# Side-chain swaps in a minibinder against PtsN

The target is the PTS IIA-like nitrogen-regulatory protein PtsN from Rhodobacterales.

Target sequence: MILKPEAVRVLSAASSKKRLFHELGGIAELAYGVKQSLAVDALQERESLGPTGVGNGVALPHARLEGLDQVVGALVLLEKPIDFDAVDRQPVDLAFALFAPSDAGVEHLKALALVSRTLRNPAICAKLRANTDPATLYTIVTETQAVQAA

Starting binder: EEDFKDLNKEEFVEFLNKHGFNFSIKEIERRAGGDADRFKVYYADENDDDDDSFVLIEATQTTKDGKKKAFLIFKDANDTYTLSPLQ

Predicted starting complex, target first:
């Protein structure tokens, strides 16, 4: 899975799940060239099957999209946590989105599993939450085995 | 191993339990909404280092009325998590 530096953001104004998905779609368009409206629609469709908030303030929004040839990611730290209907009923301030080729098989699932394991680590989450500089967030995450620097 | 299985509810519970999850049929009915009878199961296992292995399963169910829901179930050495769907 690939993470570009421009796909790492700290947001102050995303106050709902819907706004977060809009922002994630914008990041996907800027960083990876997919159409924002298609990315937003795909994230919303996946979320409608069941929440992707995995607990401890973390969400893993994910979807398959046309126009990708590998799994790509986006990392967002929210300055204000938002309601996300997460499995532990806690608000979310840390979202790692994954977008995969429409024909991705196990590669999408493996990327999601590795990111999930990484963000279950409370030391990593504390490092991320302590830093409001996107370049620092990018460095913290790309030092893990979950992502490859672009 | 096979990354892709198309299972009925009983086979899905058996598959989960063989991989160390301890879900009952009643628990799957609660999460799936009772009338789901087909599960497409994607399976990932990461065990290539000295750390504890982990398992992620995403299963998409189809109810008799054609609606789809997804389960995302994660396990490491200490914990089992249900990521979606929720009631």
């Amino acid at each position: 899975m690939i993470l570009k530096p421009e796909a790492v953001r700290v947001l102050s104004a995303a106050s709902s799940k819907k706004r977060l998905f809009h922002e994630l779609g914008g990041i996907a368009e800027l960083a990876y060239g997919v159409k924002q409206s298609l990315a937003v629609d795909a994230l919303q469709e996946r979320e409608s099957l069941g929440p992707t908030g995995v607990g401890n303030g973390v969400a893993l929004p994910h979807a398959r999209l046309e126009g990708l040839d590998q799994v790509v990611g986006a990392l967002v730290l929210l300055e204000k946590p938002i309601d996300f209907d997460a499995v532990d009923r806690q608000p979310v301030d840390l979202a790692f989105a994954l977008f995969a080729p429409s024909d991705a098989g196990v590669e999408h699932l493996k990327a999601l599993a590795l990111v999930s394991r990484t963000l279950r680590n409370p030391a990593i989450c504390a490092k991320l939450r302590a830093n409001t500089d996107p370049a620092t967030l990018y460095t913290i995450v790309t030092e893990t085995q979950a992502v490859q620097a672009a | 191993e096979e990354d892709f299985k198309d299972l009925n509810k009983e086979e899905f519970v058996e598959f989960l339990n063989k991989h160390g999850f301890n879900f009952s049929i009643k628990e799957i009915e609660r999460r799936a909404g009772g009338d789901a009878d087909r599960f497409k199961v994607y399976y990932a296992d990461e065990n290539d280092d000295d750390d504890d292995s982990f398992v992620l399963i995403e299963a998409t169910q189809t109810t008799k009325d054609g609606k789809k829901k997804a389960f995302l179930i994660f396990k490491d050495a200490n914990d089992t998590y249900t990521l979606s769907p929720l009631q």

Every structure and binding outcome here is a computational prediction, not a measurement.

## Step 1: Lys69Arg

Binder Lys69, on strand 4, only grazes target Leu49. For the Lys69Arg variant, the interface is predicted to bind about the same. Arginine grazes Leu49 too, probably changing little because it is also long and positive. The starting binder remains the working design.

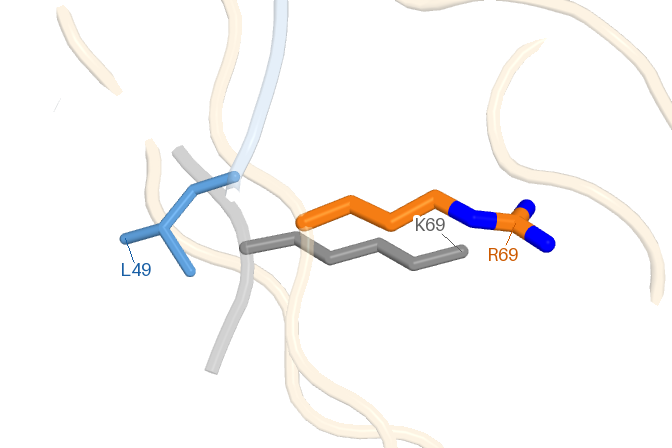
Lys69Arg beside target Leu49, with the old side chain gray, the new one orange and target residues blue. These views use one predicted model apiece and draw its polar contacts as dashes; some don't hold up in repeat predictions, and the text doesn't count them.

## Step 2: Asp52Gly/Phe54Arg/Leu72Val

In the binder, loop residue Asp52 makes a backbone hydrogen bond to target Arg117, Phe54 on strand 3 rests against target Ala113 and Arg117, and Leu72 on strand 4 meets target His62. The computed verdict is reduced binding. No reliable bound arrangement emerges, and the swaps are dropped. Trading an acid and a ring near Arg117 for glycine and a positive charge may hurt, but no single swap can be blamed.

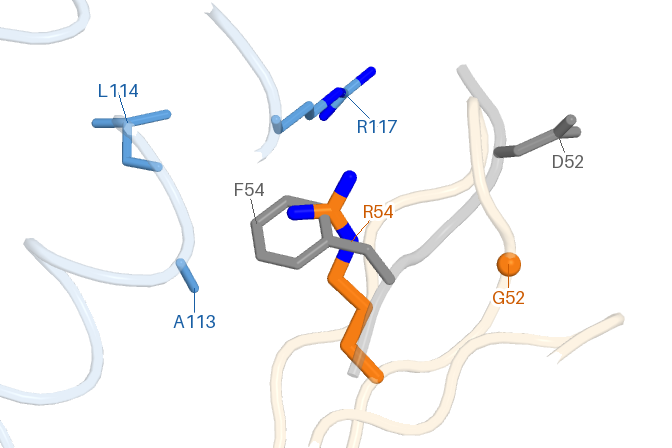
Phe54Arg and Asp52Gly with target Ala113, Leu114 and Arg117.

## Step 3: Lys69Val

Valine replaces the binder lysine that brushes target Leu49. Today's predicted call: it reduces binding. The variant cannot be placed with confidence and is discarded. So faint a contact does not explain the loss, though the length or charge shared by lysine and arginine may matter.

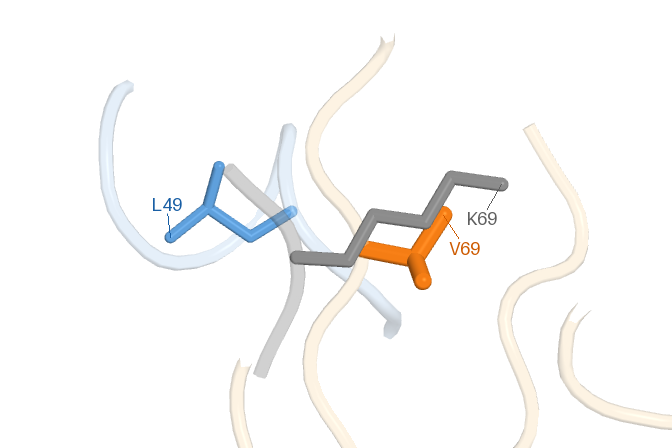
Lys69Val beside target Leu49.

## Step 4: Phe54Gln

Binder Phe54 lies against the target helix at Ala113 and Arg117. For the Phe54Gln variant, the modelled interface binds worse. Its placement is uncertain, so phenylalanine stays. A polar amide probably cannot replace a flat ring covering alanine and the arginine's aliphatic stem.

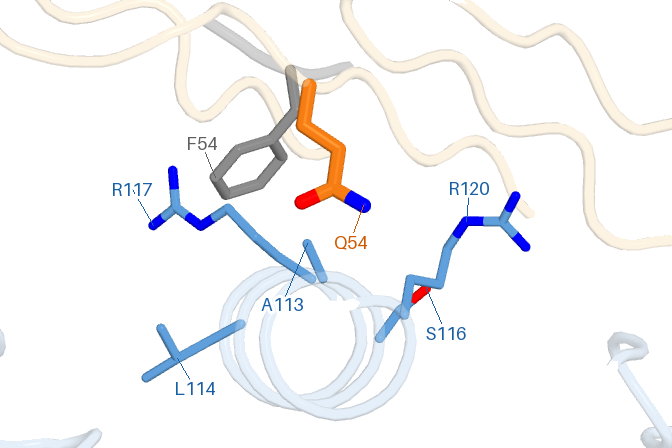
Phe54Gln with target Ala113, Leu114, Ser116, Arg117 and Arg120.

## Step 5: Glu58Arg

Binder Glu58, on strand 3, forms a salt bridge with target Arg46 and a hydrogen bond to target His62. The predicted verdict on Glu58Arg is reduced binding. No dependable complex appears, likely because the swap turns attraction to Arg46 into repulsion. Glutamate stays.

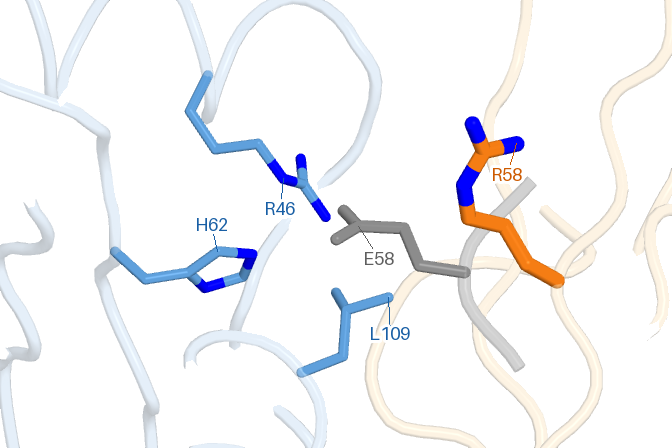
Glu58Arg with target Arg46, His62 and Leu109.

## Step 6: Asp52Leu

Binder Asp52 holds target Arg117 through a backbone hydrogen bond. The computed call on Asp52Leu: it reduces binding. The binding geometry is unresolved, and the swap is dropped. Leucine could in principle keep a backbone bond, so aspartate's charge or its effect on loop shape may be what counts.

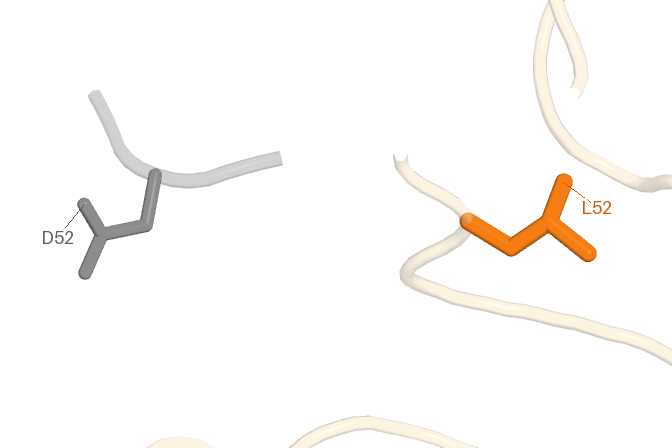
Asp52Leu laid onto the earlier design's pose, with no target residue close enough to draw.

## Step 7: Phe54Trp

Tryptophan replaces the binder ring that covers target Ala113 and Arg117. For this variant, the interface is predicted to bind much as before. Trp54 keeps those contacts and reaches target Lys110. Given the glutamine result, an aromatic face seems to matter more than its exact size. The working design keeps Phe54.

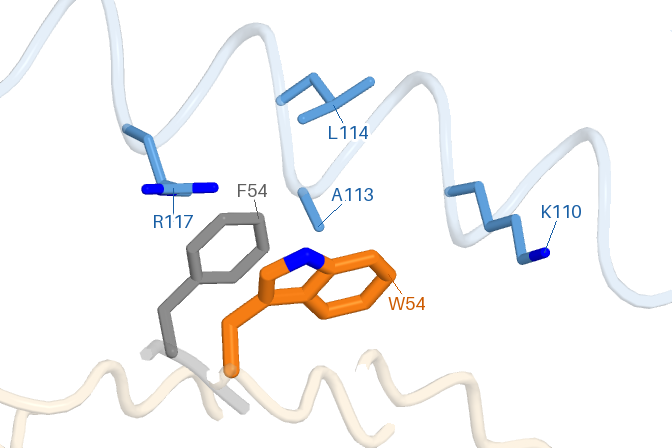
Phe54Trp with target Lys110, Ala113, Leu114 and Arg117.

## Step 8: Ala70Arg

Binder Ala70, on strand 4, nestles against target Leu49. The modelled verdict on Ala70Arg is reduced binding. No convincing fit is found, and alanine stays. Arginine is probably too bulky here, and it brings positive charge toward target Arg46 and Arg64.

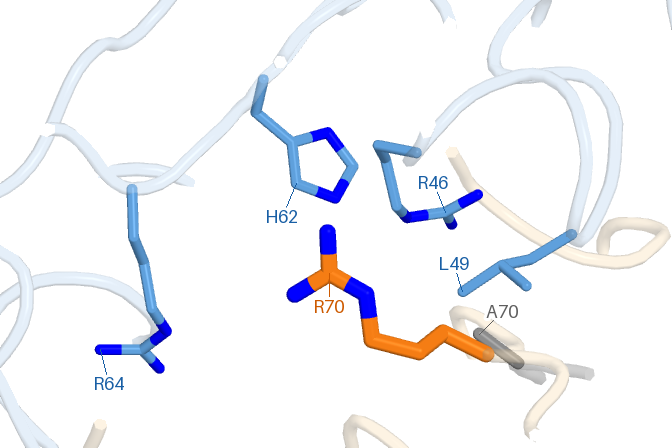
Ala70Arg laid onto the earlier design's pose, with target Arg46, Leu49, His62 and Arg64.

## Step 9: Tyr43Val/Glu46Leu/Leu83Val

On binder strand 2, Tyr43 skims target Val106 and Leu109, while Glu46 has no lasting contact. Binder Leu83, on strand 5, touches target Val54. Today's predicted call: the combination greatly enhances binding, and it becomes the working design.

Leu46 now lies against target Ala113, Leu114 and Arg117. Val83 reaches target Val87 as well as Val54, and Val43 skims only Leu109. Binder Phe54 also gains target Ser116 and Arg120. The new nonpolar cover on the helix is a plausible cause, although the swaps are not tested separately.

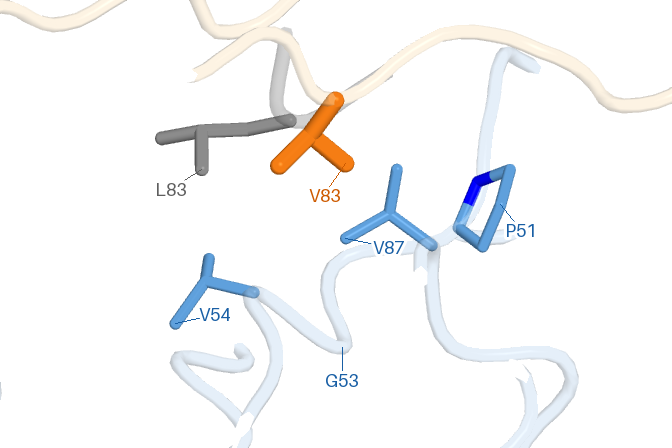
Leu83Val with target Pro51, Gly53, Val54 and Val87.

## Step 10: Ala44Phe

Binder Ala44, on strand 2, sits against target Leu109 and Lys110. For the Ala44Phe variant, the interface is predicted to bind far worse. No trustworthy arrangement emerges, suggesting that the gap between strand and helix has no room for a ring. Alanine stays.

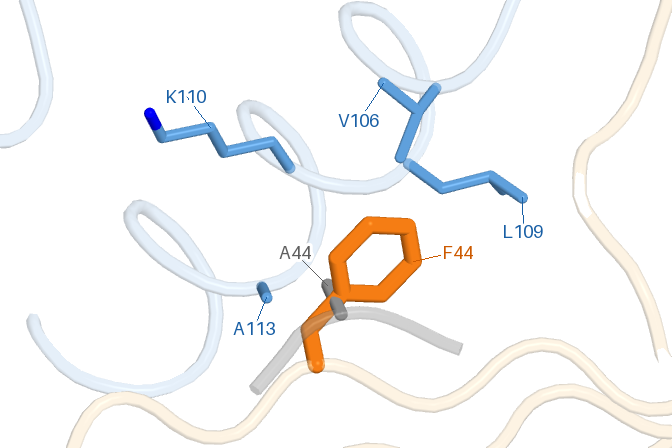
Ala44Phe with target Val106, Leu109, Lys110 and Ala113.

## Step 11: Leu46Phe

Binder Leu46 covers target Ala113, Leu114 and Arg117. The computed verdict on Leu46Phe is sharply reduced binding. The variant finds no reliable placement and is discarded. Both residues are hydrophobic, so the likely problem is the larger, rigid ring.

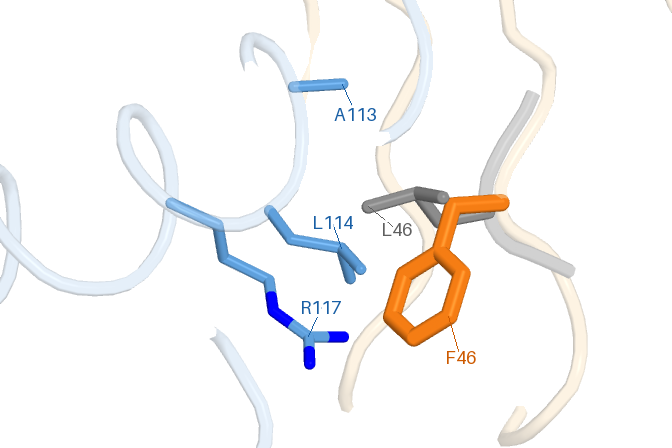
Leu46Phe with target Ala113, Leu114 and Arg117.

## Step 12: Leu46Ile/Ile73Phe/Val83Ile

Binder Leu46 meets target Ala113, Leu114 and Arg117, and binder Val83 meets target Val54 and Val87. Binder Ile73, on strand 4, has no regular partner on the target. The predicted call: the set does little to binding, and it is not adopted.

Ile46 keeps Ala113 and Leu114, Ile83 only brushes Val87, and Phe73 stays off the target. Binder Phe74 loses target Arg120. Position 46 appears to tolerate another aliphatic residue of leucine's size, though the accompanying swaps could mask an effect.

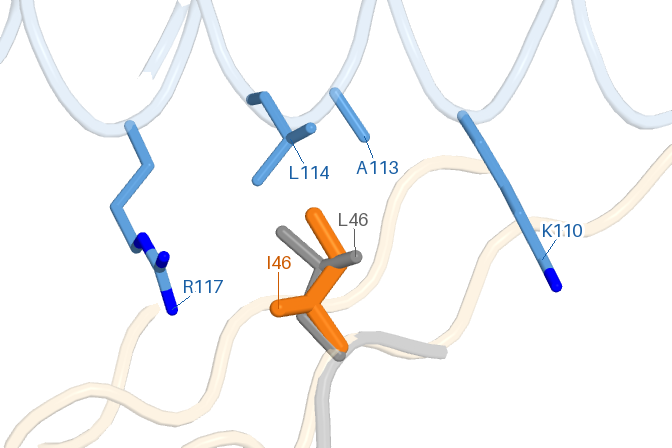
Leu46Ile with target Lys110, Ala113, Leu114 and Arg117.

## Step 13: Tyr42Glu

Binder Tyr42, on strand 2, leans on target Leu109. For the Tyr42Glu variant, the modelled interface binds better, making this the working design. Glu42 still touches Leu109 and adds a salt bridge to target Arg64, the likely source of the gain. Elsewhere, binder Leu46 picks up target Lys110, and binder Ser84 and Leu86 reach target Val87.

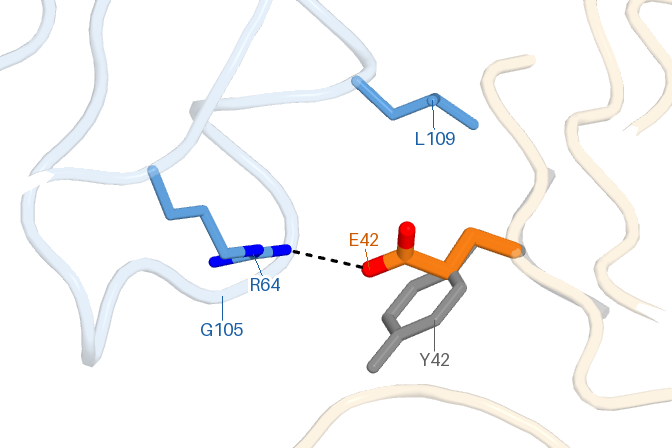
Tyr42Glu with target Arg64, Gly105 and Leu109.

## Step 14: Lys69Arg

This swap returns in the updated binder, where Lys69 still grazes target Leu49. The predicted verdict is essentially unchanged binding. Arginine makes the same faint contact, again suggesting that these long, basic residues are interchangeable here. Lysine stays.

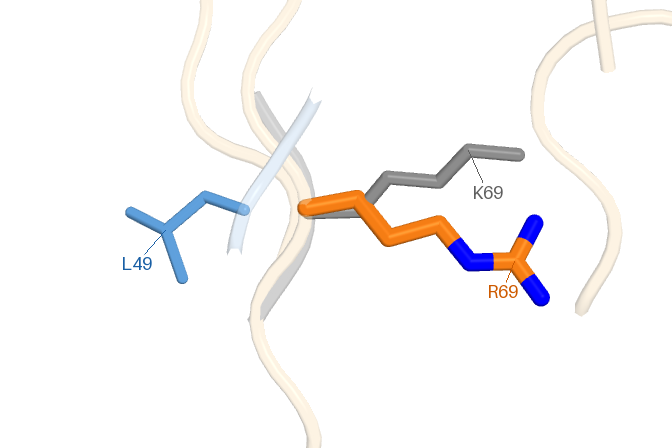
Lys69Arg beside target Leu49.

## Step 15: Leu56Tyr/Leu72Tyr/Thr82Ser

Binder Leu56, on strand 3, fits against target Leu109, Leu112 and Ala113. Binder Leu72 touches target Thr52 and His62, and binder Thr82, on strand 5, touches target Val87. Today's computed call: the set greatly reduces binding, so it is dropped.

Tyr56 keeps leucine's partners and adds target Ser116. Tyr72 trades His62 for target Val54 and hydrogen-bonds to the target backbone at Gly53 and Val54. Ser82 loses Val87, as does binder Ser84, which also gives up its hydrogen bond to the backbone of target Pro51. The bulky tyrosines may displace strand 5, but the blame cannot be divided. Added contacts evidently need not mean a better fit.

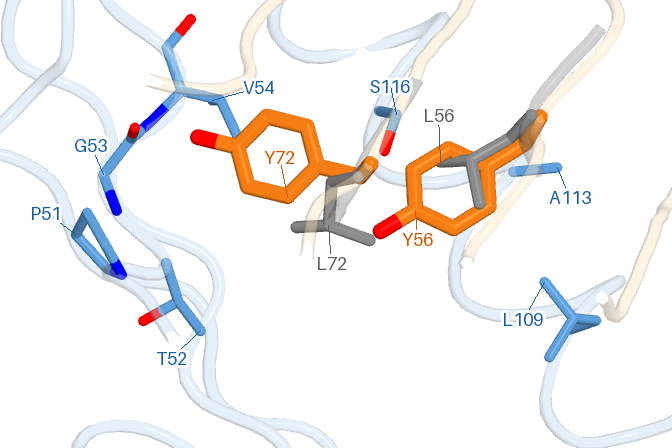
Leu56Tyr and Leu72Tyr with target Pro51, Thr52, Gly53, Val54, Leu109, Ala113 and Ser116.

## Step 16: Leu86Pro

Binder Leu86, in the loop after strand 5, rests on target Val87. For the Leu86Pro variant, the interface is predicted to bind better, and the swap joins the working design. Pro86 keeps Val87, while binder Leu46 loses target Lys110 and binder Ser84 loses Val87. The contacts do not explain the gain; proline may stiffen the tail in a useful shape.

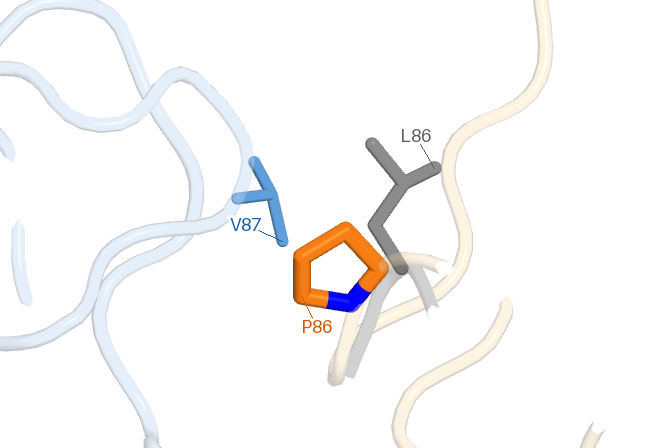
Leu86Pro beside target Val87.

## Step 17: Glu2Asn/Arg31Ile/Pro85Gly

Binder Glu2, in a loop, and Arg31, in helix 2, make no lasting contact with the target. Binder Pro85, in the tail, sits against target Pro51. The modelled verdict is roughly unchanged binding, and the set is not kept.

Asn2 brushes target Asp103, Ile31 stays clear, and Gly85 only skims Pro51. Binder Ser84 gains a hydrogen bond to the backbone of target Gly53. Binder Glu42, Leu72 and Pro86 lose their packing against target Leu109, Thr52 and Val87, respectively. These shifts may be minor or may offset one another.

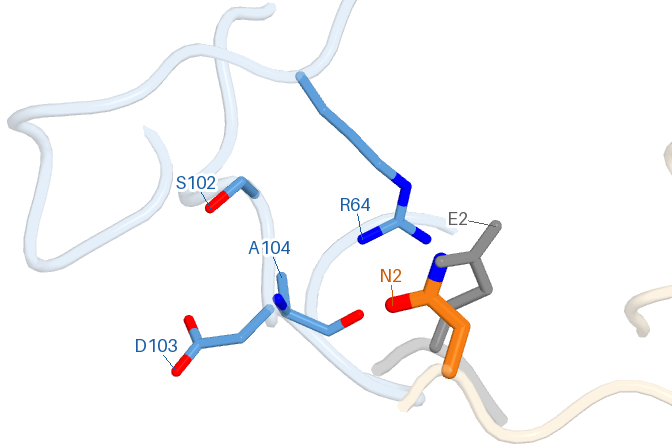
Glu2Asn with target Arg64, Ser102, Asp103 and Ala104.

## Step 18: Leu56Pro

Binder Leu56 fills the patch formed by target Leu109, Leu112 and Ala113. The predicted call on Leu56Pro: it greatly reduces binding, so leucine stays.

Pro56 no longer reaches Leu112. Binder Glu42 loses its contact with Leu109, and binder Leu46 slips from target Leu114 and Arg117 toward Lys110. Proline is shorter and lacks a backbone NH, so it probably both underfills the patch and distorts the sheet.

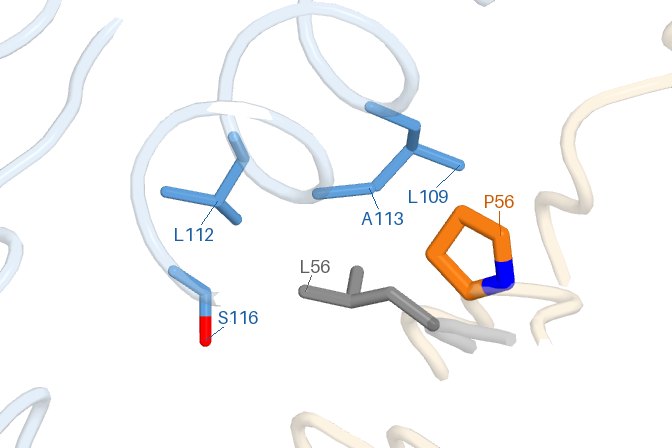
Leu56Pro with target Leu109, Leu112, Ala113 and Ser116.

## The resulting design

The best design comes from step 16 and carries Tyr42Glu/Tyr43Val/Glu46Leu/Leu83Val/Leu86Pro. It is predicted to bind far better than the starting binder, with a confidently modelled interface.

Final binder: EEDFKDLNKEEFVEFLNKHGFNFSIKEIERRAGGDADRFKVEVADLNDDDDDSFVLIEATQTTKDGKKKAFLIFKDANDTYTVSPPQ

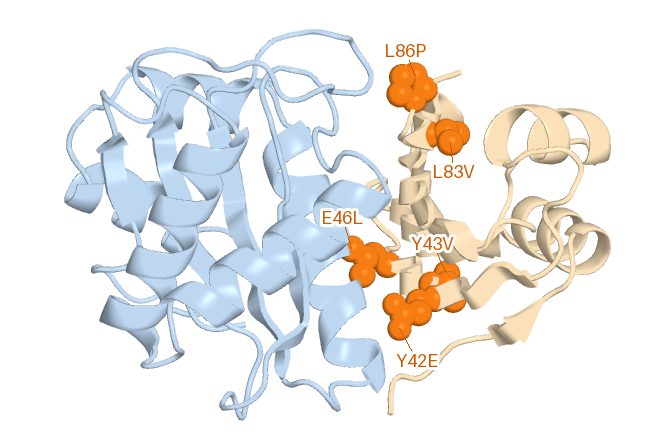
The whole final complex, with the target pale blue, the binder pale orange and side chains that differ from the start as orange spheres.

## What this target wants from a binder

The predictions favor a closely fitted nonpolar sheet face against the target helix from Leu109 to Arg117. On the binder, that means a small residue at 44, leucine or perhaps isoleucine at 46, an aromatic ring at 54 and leucine at 56. Nearby, binder Ala70 meets target Leu49 and hydrogen-bonds to it backbone to backbone, while binder Leu72 covers target Thr52 and His62.

Around this core, the predictions favor acids facing the target's arginines. Binder Glu42 pairs with Arg64, Glu58 with Arg46, and Asp52 with Arg117. In the final model, binder Asp48 also pairs with Arg117 and Asp76 with Arg120, though neither is tested by a swap. At the edges, the models favor proline at binder position 86 against target Val87, and lysine or arginine over valine at 69.

The predictions argue against phenylalanine at binder positions 44 and 46, arginine at 58 and 70, glutamine at 54, leucine at 52 and proline at 56. Tyrosines at 56 and 72 are also suspect, although that evidence comes only from a combined swap.